User: A phenylalanine on a helix of the target, a PBP domain-containing protein from Chromatiaceae, sits amid a nanobody's side chains. What surrounds it?

Target: MIVTPLLLPKRFFPTMARASWASRRPFRRILLCLAMTGGLAHGQEVIVNSDVHLDAIDRNFARLLITMRMPQWPDKRPVTVFVLPDNNPVHESFAKRVLEVYPYQLRRTWDRQVFSGTGQAPRQVANEQEMIERVSQTAGAVGYVSSPPDTDLVKVLEVEK

Starting nanobody: DVQLVESGGGLVQPGGSLRLSCAASGRTSGIYIMGWFRQAPGKEREFVVAILSRGYILDAVSLEGRFTISRDNAKNTVYLQINSLRPEDTAVYYCASLFRYRSSSDGGYDYTRYWGQGTLVTVSS

Backbone model:
């Protein structure tokens, strides 16, 4: 005795699969949720004006840009750096995760350069919307955002680990 | 708007110590950074050390800890303690202050620097 599992499933798995192709949207929703979660893990992005002819840099190059120690791109065009306020959560996360420094280390570097006369402080924007606007409108500009921008007005500059 | 008055310079023997003072007067509430520069004969003025309003210290790496800055907020005064003085420390020492304010034109900061008149330190045997 008795019933074999095969008697039950002879309802043509392919038939159920065919009928459920349109109803396999739960499968897509699951993948979408995973993608959304993964997006948070890859959030912060360096953005540049579209006139910047680089696609990727290493972390040390990114530090030189943001600390105002690199006044020109490799093609000799001037660099303009935009930053969020020191206490902004996006700024804190970008400094720690992308640059591997604390916000106060950036501030001290800028303050030393300004006071000693050996450099300038970056320009400050109030929020990420202004960051995108100012970077898109300023030749040679660099900034950052908390997630990949939904616009082609700026270019993402990849930071290699 | 801000006046900086240095004192404490003079002639000292090698290995000695001096304490310089810089008293700020006038519109002192806007001071962001105070600190010291020096200019040796025939050289450009160079940064020595500074202190921010919150007490963080910015120093020149080459000074090997012989120079210590401190601040008395009640007197709006910063001090420069110079230990183990060497003949190459002979210079005019200048106090400087830096004001910082928001620029209306581009959202950044503008800076204004004020200088003291300087105080001469001579290190000779």
């Amino acid at each position: 005795m008795i019933v074999t599992p095969l008697l039950l499933p002879k309802r043509f798995f392919p038939t159920m699969a065919r009928a459920s192709w349109a109803s396999r949207r739960p499968f897509r929703r699951i993948l979408l949720c995973l993608a959304m979660t993964g997006g948070l893990a890859h959030g912060q992005e360096v953005i540049v004006n579209s006139d910047v002819h680089l696609d990727a840099i290493d972390r040390n190059f990114a530090r030189l840009l943001i600390t105002m120690r690199m006044p020109q791109w490799p093609d000799k065009r001037p660099v303009t750096v935009f930053v969020l306020p020191d206490n902004n959560p996006v700024h804190e996360s970008f400094a720690k995760r992308v640059l591997e420094v604390y916000p106060y280390q950036l501030r001290r570097t800028w303050d030393r350069q300004v006071f000693s006369g050996t450099g300038q402080a970056p320009r400050q924007v109030a929020n990420e919307q202004e960051m995108i606007e100012r970077v898109s409108q300023t030749a040679g500009a660099v900034g950052y955002v908390s997630s990949p921008p939904d616009t082609d007005l700026v270019k993402v500059l990849e930071v290699e680990k | 708007d801000v006046q900086l008055v240095e004192s404490g310079g003079g002639l000292v023997q090698p290995g000695g110590s001096l304490r310089l003072s810089c008293a700020a007067s006038g519109r002192t509430s806007g001071i962001y950074i105070m600190g010291w520069f020096r200019q040796a004969p025939g050289k450009e003025r160079e940064f020595v050390v500074a202190i921010l309003s919150r007490g963080y210290i910015l120093d020149a790496v080459s000074l090997e800890g012989r120079f210590t800055i401190s601040r008395d907020n009640a007197k709006n005064t910063v001090y420069l303690q110079i230990n183990s003085l060497r003949p190459e420390d002979t210079a005019v020492y200048y106090c400087a202050s830096l004001f910082r304010y928001r620029s209306s034109s581009d959202g950044g900061y503008d800076y204004t620097r004020y200088w003291g008149q300087g105080t001469l330190v001579t290190v000779s045997s």

Reply: That is Phe115, enclosed by the binder's Ile33, Phe37, Phe47, Ala50, Ala96 and Leu98. Nearby on the target are Asp111 and several arginines. Numbering runs sequentially along each chain, without an antibody scheme. All structures and outcomes here are model predictions rather than measurements.

User: What happens with binder substitutions Y32D and R113A?

Reply: The variant is a far poorer predicted binder, with no reliable pose. In CDR1, Tyr32 hydrogen-bonds to target Asp111, which an aspartate could repel. Alanine in CDR3 cannot reproduce Arg113's hydrogen bonds to the target backbone at Val114 and Phe115.

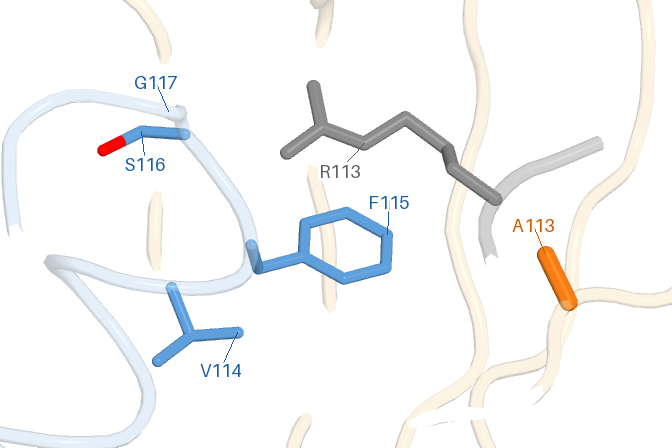
R113A near target Val114 and Phe115, with the old side chain gray, the new one orange and target residues blue. Only one of the repeated predictions is pictured each time, with dashes for its possible hydrogen bonds; the description keeps to bonds found in a majority of the models.

User: How about Y56Q and A96W?

Reply: They score far below the start, and placement becomes uncertain. Tyr56 in CDR2 has no persistent contact here, but Ala96 in CDR3 touches target Phe115, where tryptophan may not fit.

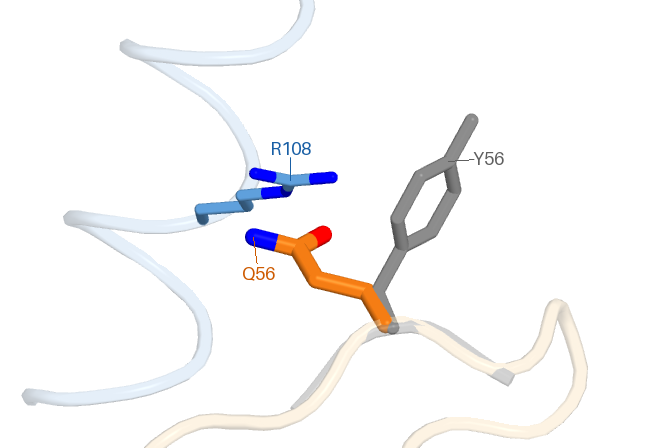
Y56Q near target Arg108, overlaid on the earlier pose.

User: And I33H, Y56T and A96F?

Reply: This round underperforms badly in silico, without a trustworthy pose. Besides shortening residue 56, it puts polar histidine where CDR1's Ile33 rests on target Asp111 and Phe115. The ring at 96 may also crowd Phe115.

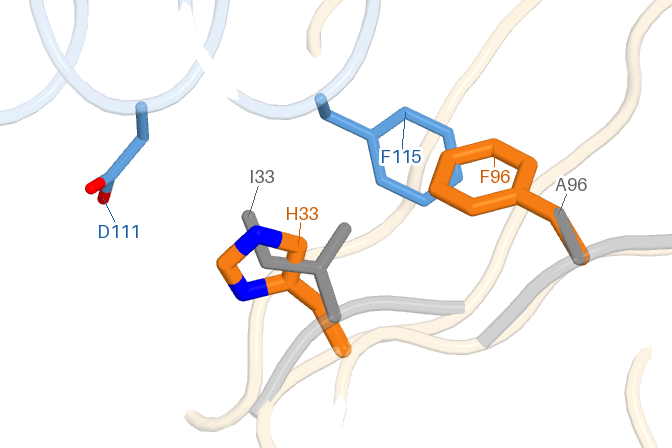
I33H and A96F near target Asp111 and Phe115, overlaid on the earlier pose.

User: What do L58R, G107W and R113K do?

Reply: They are predicted to weaken binding greatly, leaving the pose unresolved. CDR2's Leu58 lies against target Arg108, Asp111 and Arg112, where another arginine could be repelled. Tryptophan adds bulk in CDR3, and lysine keeps Arg113's charge but not its hydrogen-bonding geometry.

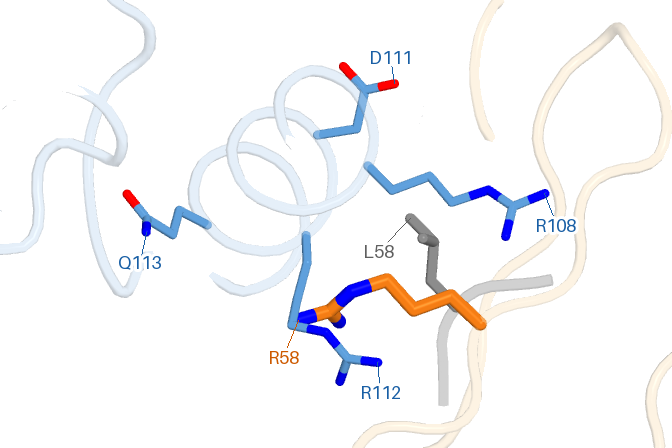
L58R near target Arg108, Asp111 and Arg112, overlaid on the earlier pose.

User: What about R100I and G107A, both in CDR3?

Reply: The pair scores below the start. Isoleucine removes a like charge near target Arg107 but makes no lasting contact. Gly107 only grazed target Gln124, while alanine meets Val125. However, binder Asp106 loses its salt bridge to Arg123 and backbone hydrogen bond to Arg134, which may outweigh those gains.

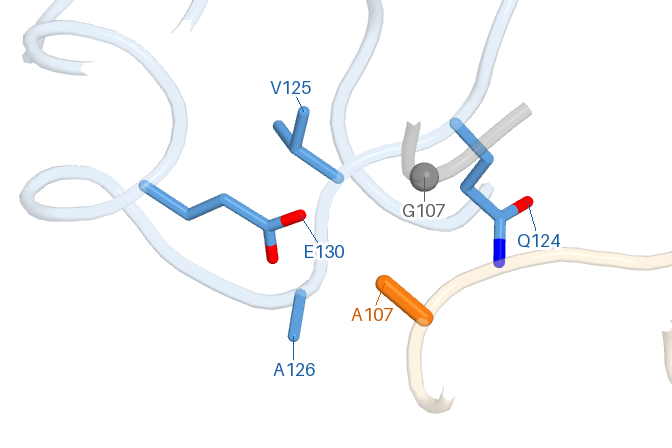
G107A near target Gln124 and Val125, with the old binder overlaid on the new pose.

User: How do A50T and R113W fare?

Reply: They are predicted to destabilize the complex severely, and no dependable pose emerges. Branched threonine may crowd target Phe115 where CDR2's Ala50 fits, and tryptophan is unlikely to preserve Arg113's bonds to the target backbone.

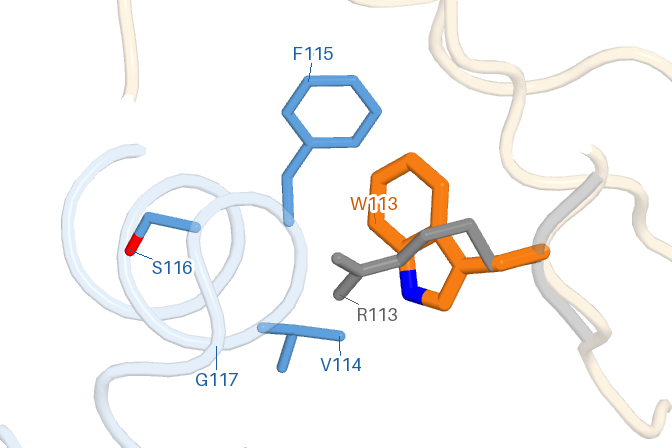
R113W near target Val114 and Phe115, overlaid on the earlier pose.

User: And F99L, S104P and G108D in CDR3?

Reply: This is a better predicted binder, and it becomes the working design. Gly108 merely brushed target Gln124, whereas aspartate hydrogen-bonds to its backbone and forms a salt bridge with Arg123. Binder Asp106 gives up its bond to Arg134. Residues 99 and 104 make no stable contact before or after, so the new charge pair is the likeliest explanation, though it is not isolated.

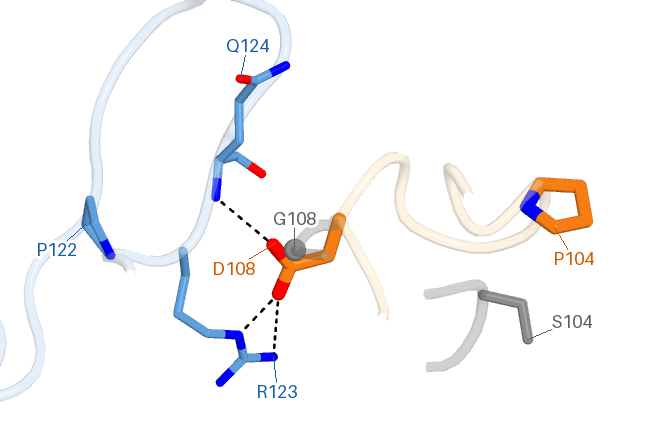
G108D and S104P, with target Pro122, Arg123 and Gln124.

User: What comes of Y32F, Y56I and Y111N?

Reply: They score far below the working design. Phenylalanine still touches target Asp111 but lacks the hydroxyl that bonded to it. Isoleucine keeps the contact Tyr56 now makes with target Arg108. In CDR3, asparagine retains Tyr111's contact with Val114 but loses Ala121. Binder Leu52 and Leu58 also leave Asp111, and a new salt bridge to it from Arg100 apparently cannot compensate.

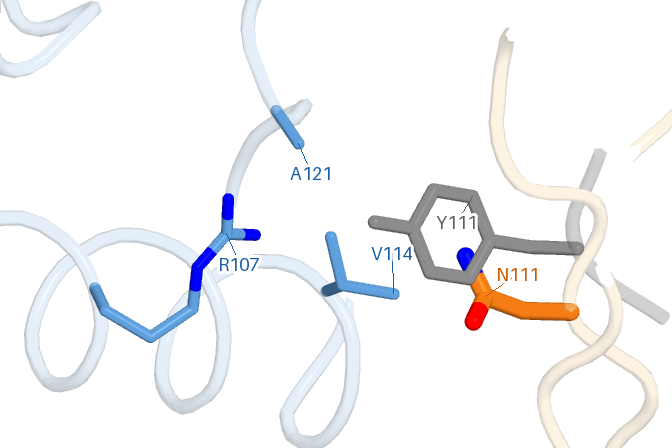
Y111N near target Arg107, Val114 and Ala121.

User: How about G35N and R100W?

Reply: Predicted binding is much weaker, with no convincing pose. CDR1's Gly35 just reaches target Phe115, so a side chain there may intrude. Tryptophan removes the like charge near target Arg107 but adds considerable bulk.

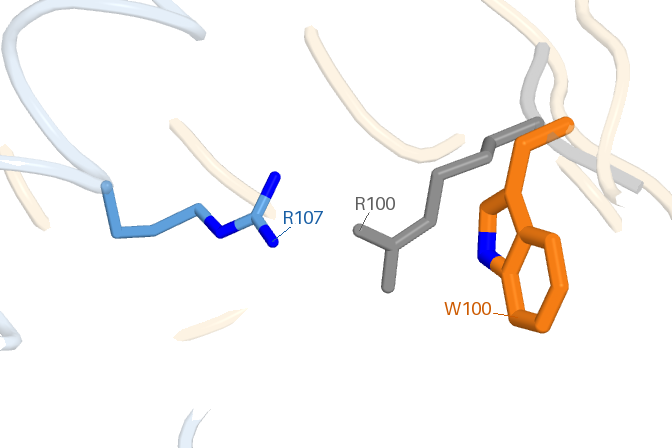
R100W near target Arg107, overlaid on the earlier pose.

User: What about S97A, L98F and G107L in CDR3?

Reply: The variant underperforms heavily in silico. Residue 97 loses its faint contact with target Phe115, phenylalanine covers Val114 and Phe115 as Leu98 did, and Leu107 only skims Gln124 and Glu130. Binder Tyr111 loses Ala121. These modest changes do not explain so large a drop.

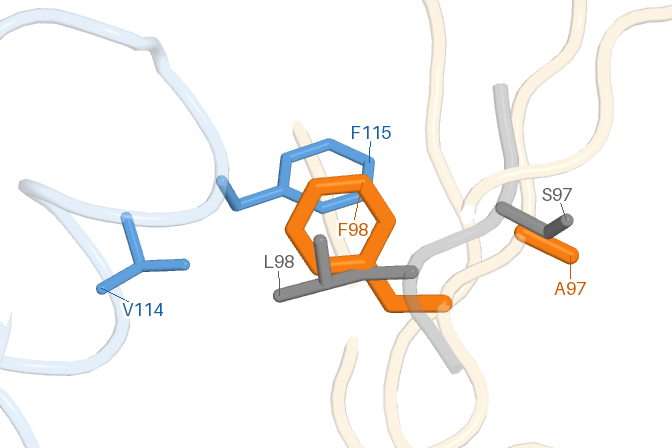
L98F and S97A near target Val114 and Phe115.

User: And I33L, D59G and A96Y?

Reply: The result is a much poorer predicted binder whose position is unclear. Leucine and tyrosine both reshape the pocket around target Phe115. CDR2's Asp59 makes a backbone hydrogen bond with target Arg112, and glycine might loosen that segment.

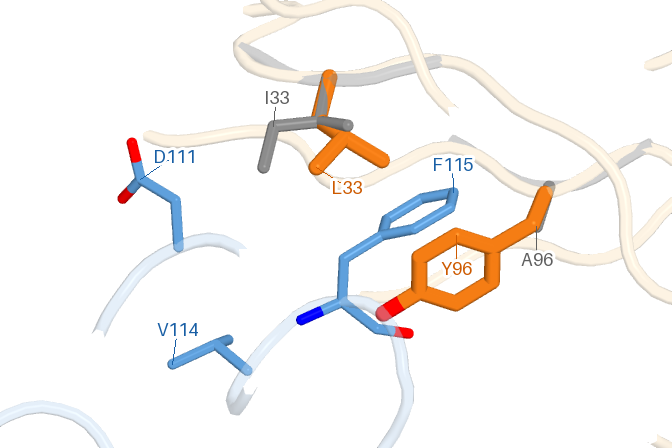
I33L and A96Y near target Asp111, Val114 and Phe115, overlaid on the earlier pose.

User: What happens with L52N and D110I?

Reply: They are predicted to strengthen binding greatly, and both join the working design. In CDR2, Leu52 simply rested against target Asp111, whereas asparagine gives that carboxylate a hydrogen bond. Nearby, binder Arg54 gains a salt bridge to Asp86, and Tyr56 extends onto Tyr104 and Arg107, although binder Asp108 loses its bond to Gln124. CDR3's residue 110 has no regular contact in either form. A better-seated CDR2 is plausible, but neither substitution can be credited alone.

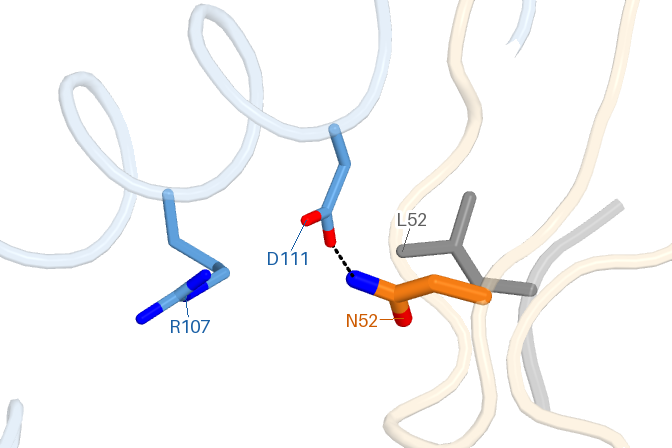
L52N near target Arg107 and Asp111.

User: How do G35S and A96G compare?

Reply: They score far below the working design, with no settled pose. Serine adds a polar group beside target Phe115, while glycine removes the methyl that touches it. The pocket may be sensitive to lost volume as well as crowding.

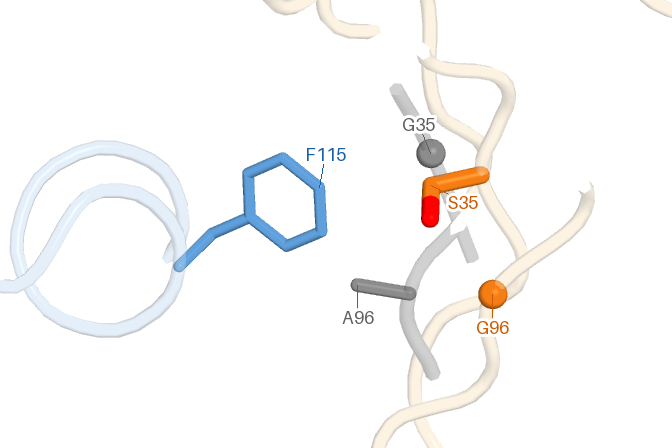
G35S and A96G near target Phe115.

User: What about A50V, A96F and R113F?

Reply: The complex is predicted to be strongly destabilized, and its arrangement is uncertain. Both alanines touching target Phe115 grow, probably taking its space, and phenylalanine's side chain cannot supply Arg113's hydrogen bonds.

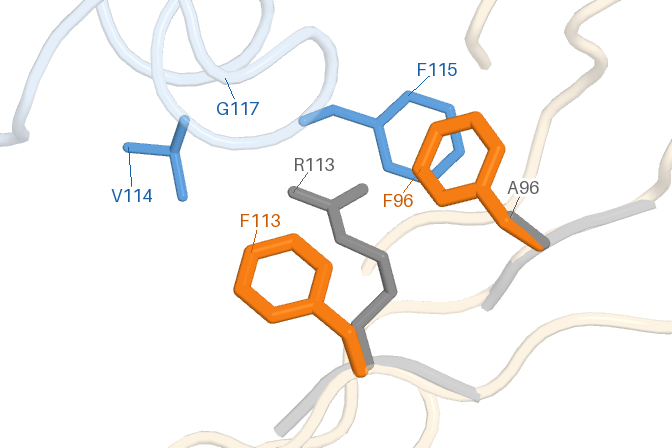
R113F and A96F near target Val114, Phe115 and Gly117, overlaid on the earlier pose.

User: And I33L, Y56V and L98Q?

Reply: This round underperforms sharply in silico. Residues 33 and 98 keep target Phe115 but lose Asp111 and Val114, respectively. Valine reaches only Arg108, where Tyr56 also covered Tyr104 and Arg107. Binder Arg113 gains packing against Phe115, but the Asn52 hydrogen bond, Arg54 salt bridge and Leu58 contact with Arg112 disappear, suggesting that CDR2 loosens.

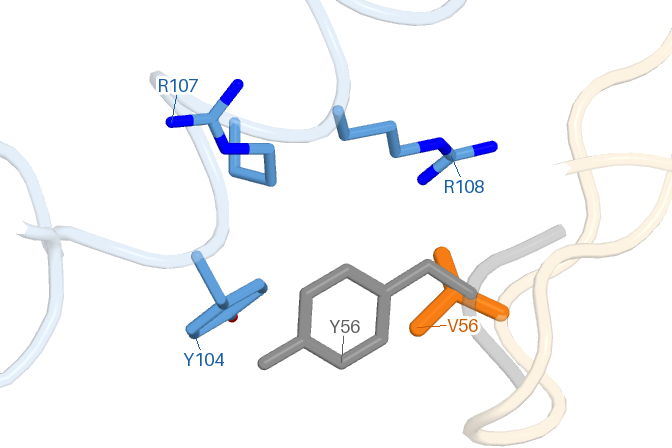
Y56V near target Tyr104, Arg107 and Arg108.

User: What do G35D and Y56W do?

Reply: They make a far poorer predicted binder, lacking a credible pose. Aspartate could bury a charge beside target Phe115, and tryptophan may fit Tyr104, Arg107 and Arg108 less well than tyrosine does.

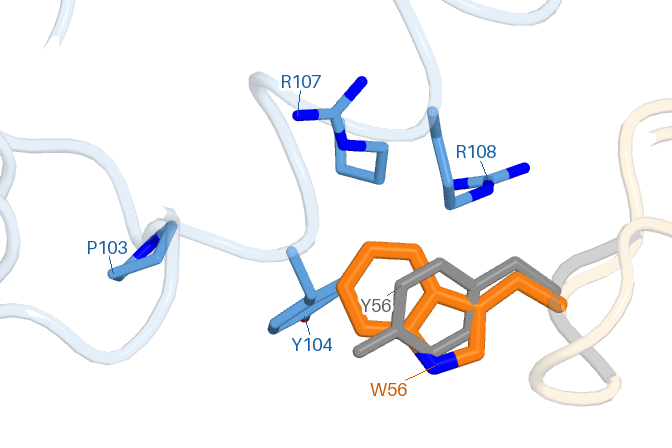
Y56W near target Tyr104, Arg107 and Arg108, overlaid on the earlier pose.

User: Which design is best overall, and what does this target want?

Reply: The best carries L52N, F99L, S104P, G108D and D110I. It scores far above the start, with a confidently predicted interface.

Final nanobody: DVQLVESGGGLVQPGGSLRLSCAASGRTSGIYIMGWFRQAPGKEREFVVAINSRGYILDAVSLEGRFTISRDNAKNTVYLQINSLRPEDTAVYYCASLLRYRSPSDGDYIYTRYWGQGTLVTVSS

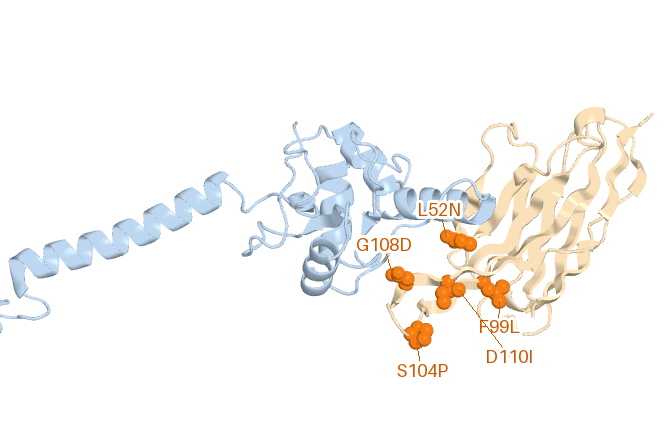
The whole final complex, with the target pale blue, the binder pale orange and side chains that differ from the start as orange spheres.

The predictions favor a snug nonpolar pocket for target Phe115: small Gly35, Ala50 and Ala96, aliphatic Ile33 and Leu98, and aromatic framework residues Phe37 and Phe47. Around it, they favor hydrogen-bond donors, with Tyr32 and Asn52 facing target Asp111 and Arg113 facing the backbone of Val114 and Phe115.

At the rim, binder Tyr56 and Leu58 cover the arginine-rich helix, and Tyr111 covers Val114 and Ala121. Opposite charges pair binder Arg54 with target Asp86, and binder Asp108 with target Arg123 and Arg134.

Because substitutions always come in groups, individual preferences remain inferences. The predictions argue against resizing the pocket's residues, making them polar, or replacing Arg113 or the contacting tyrosines.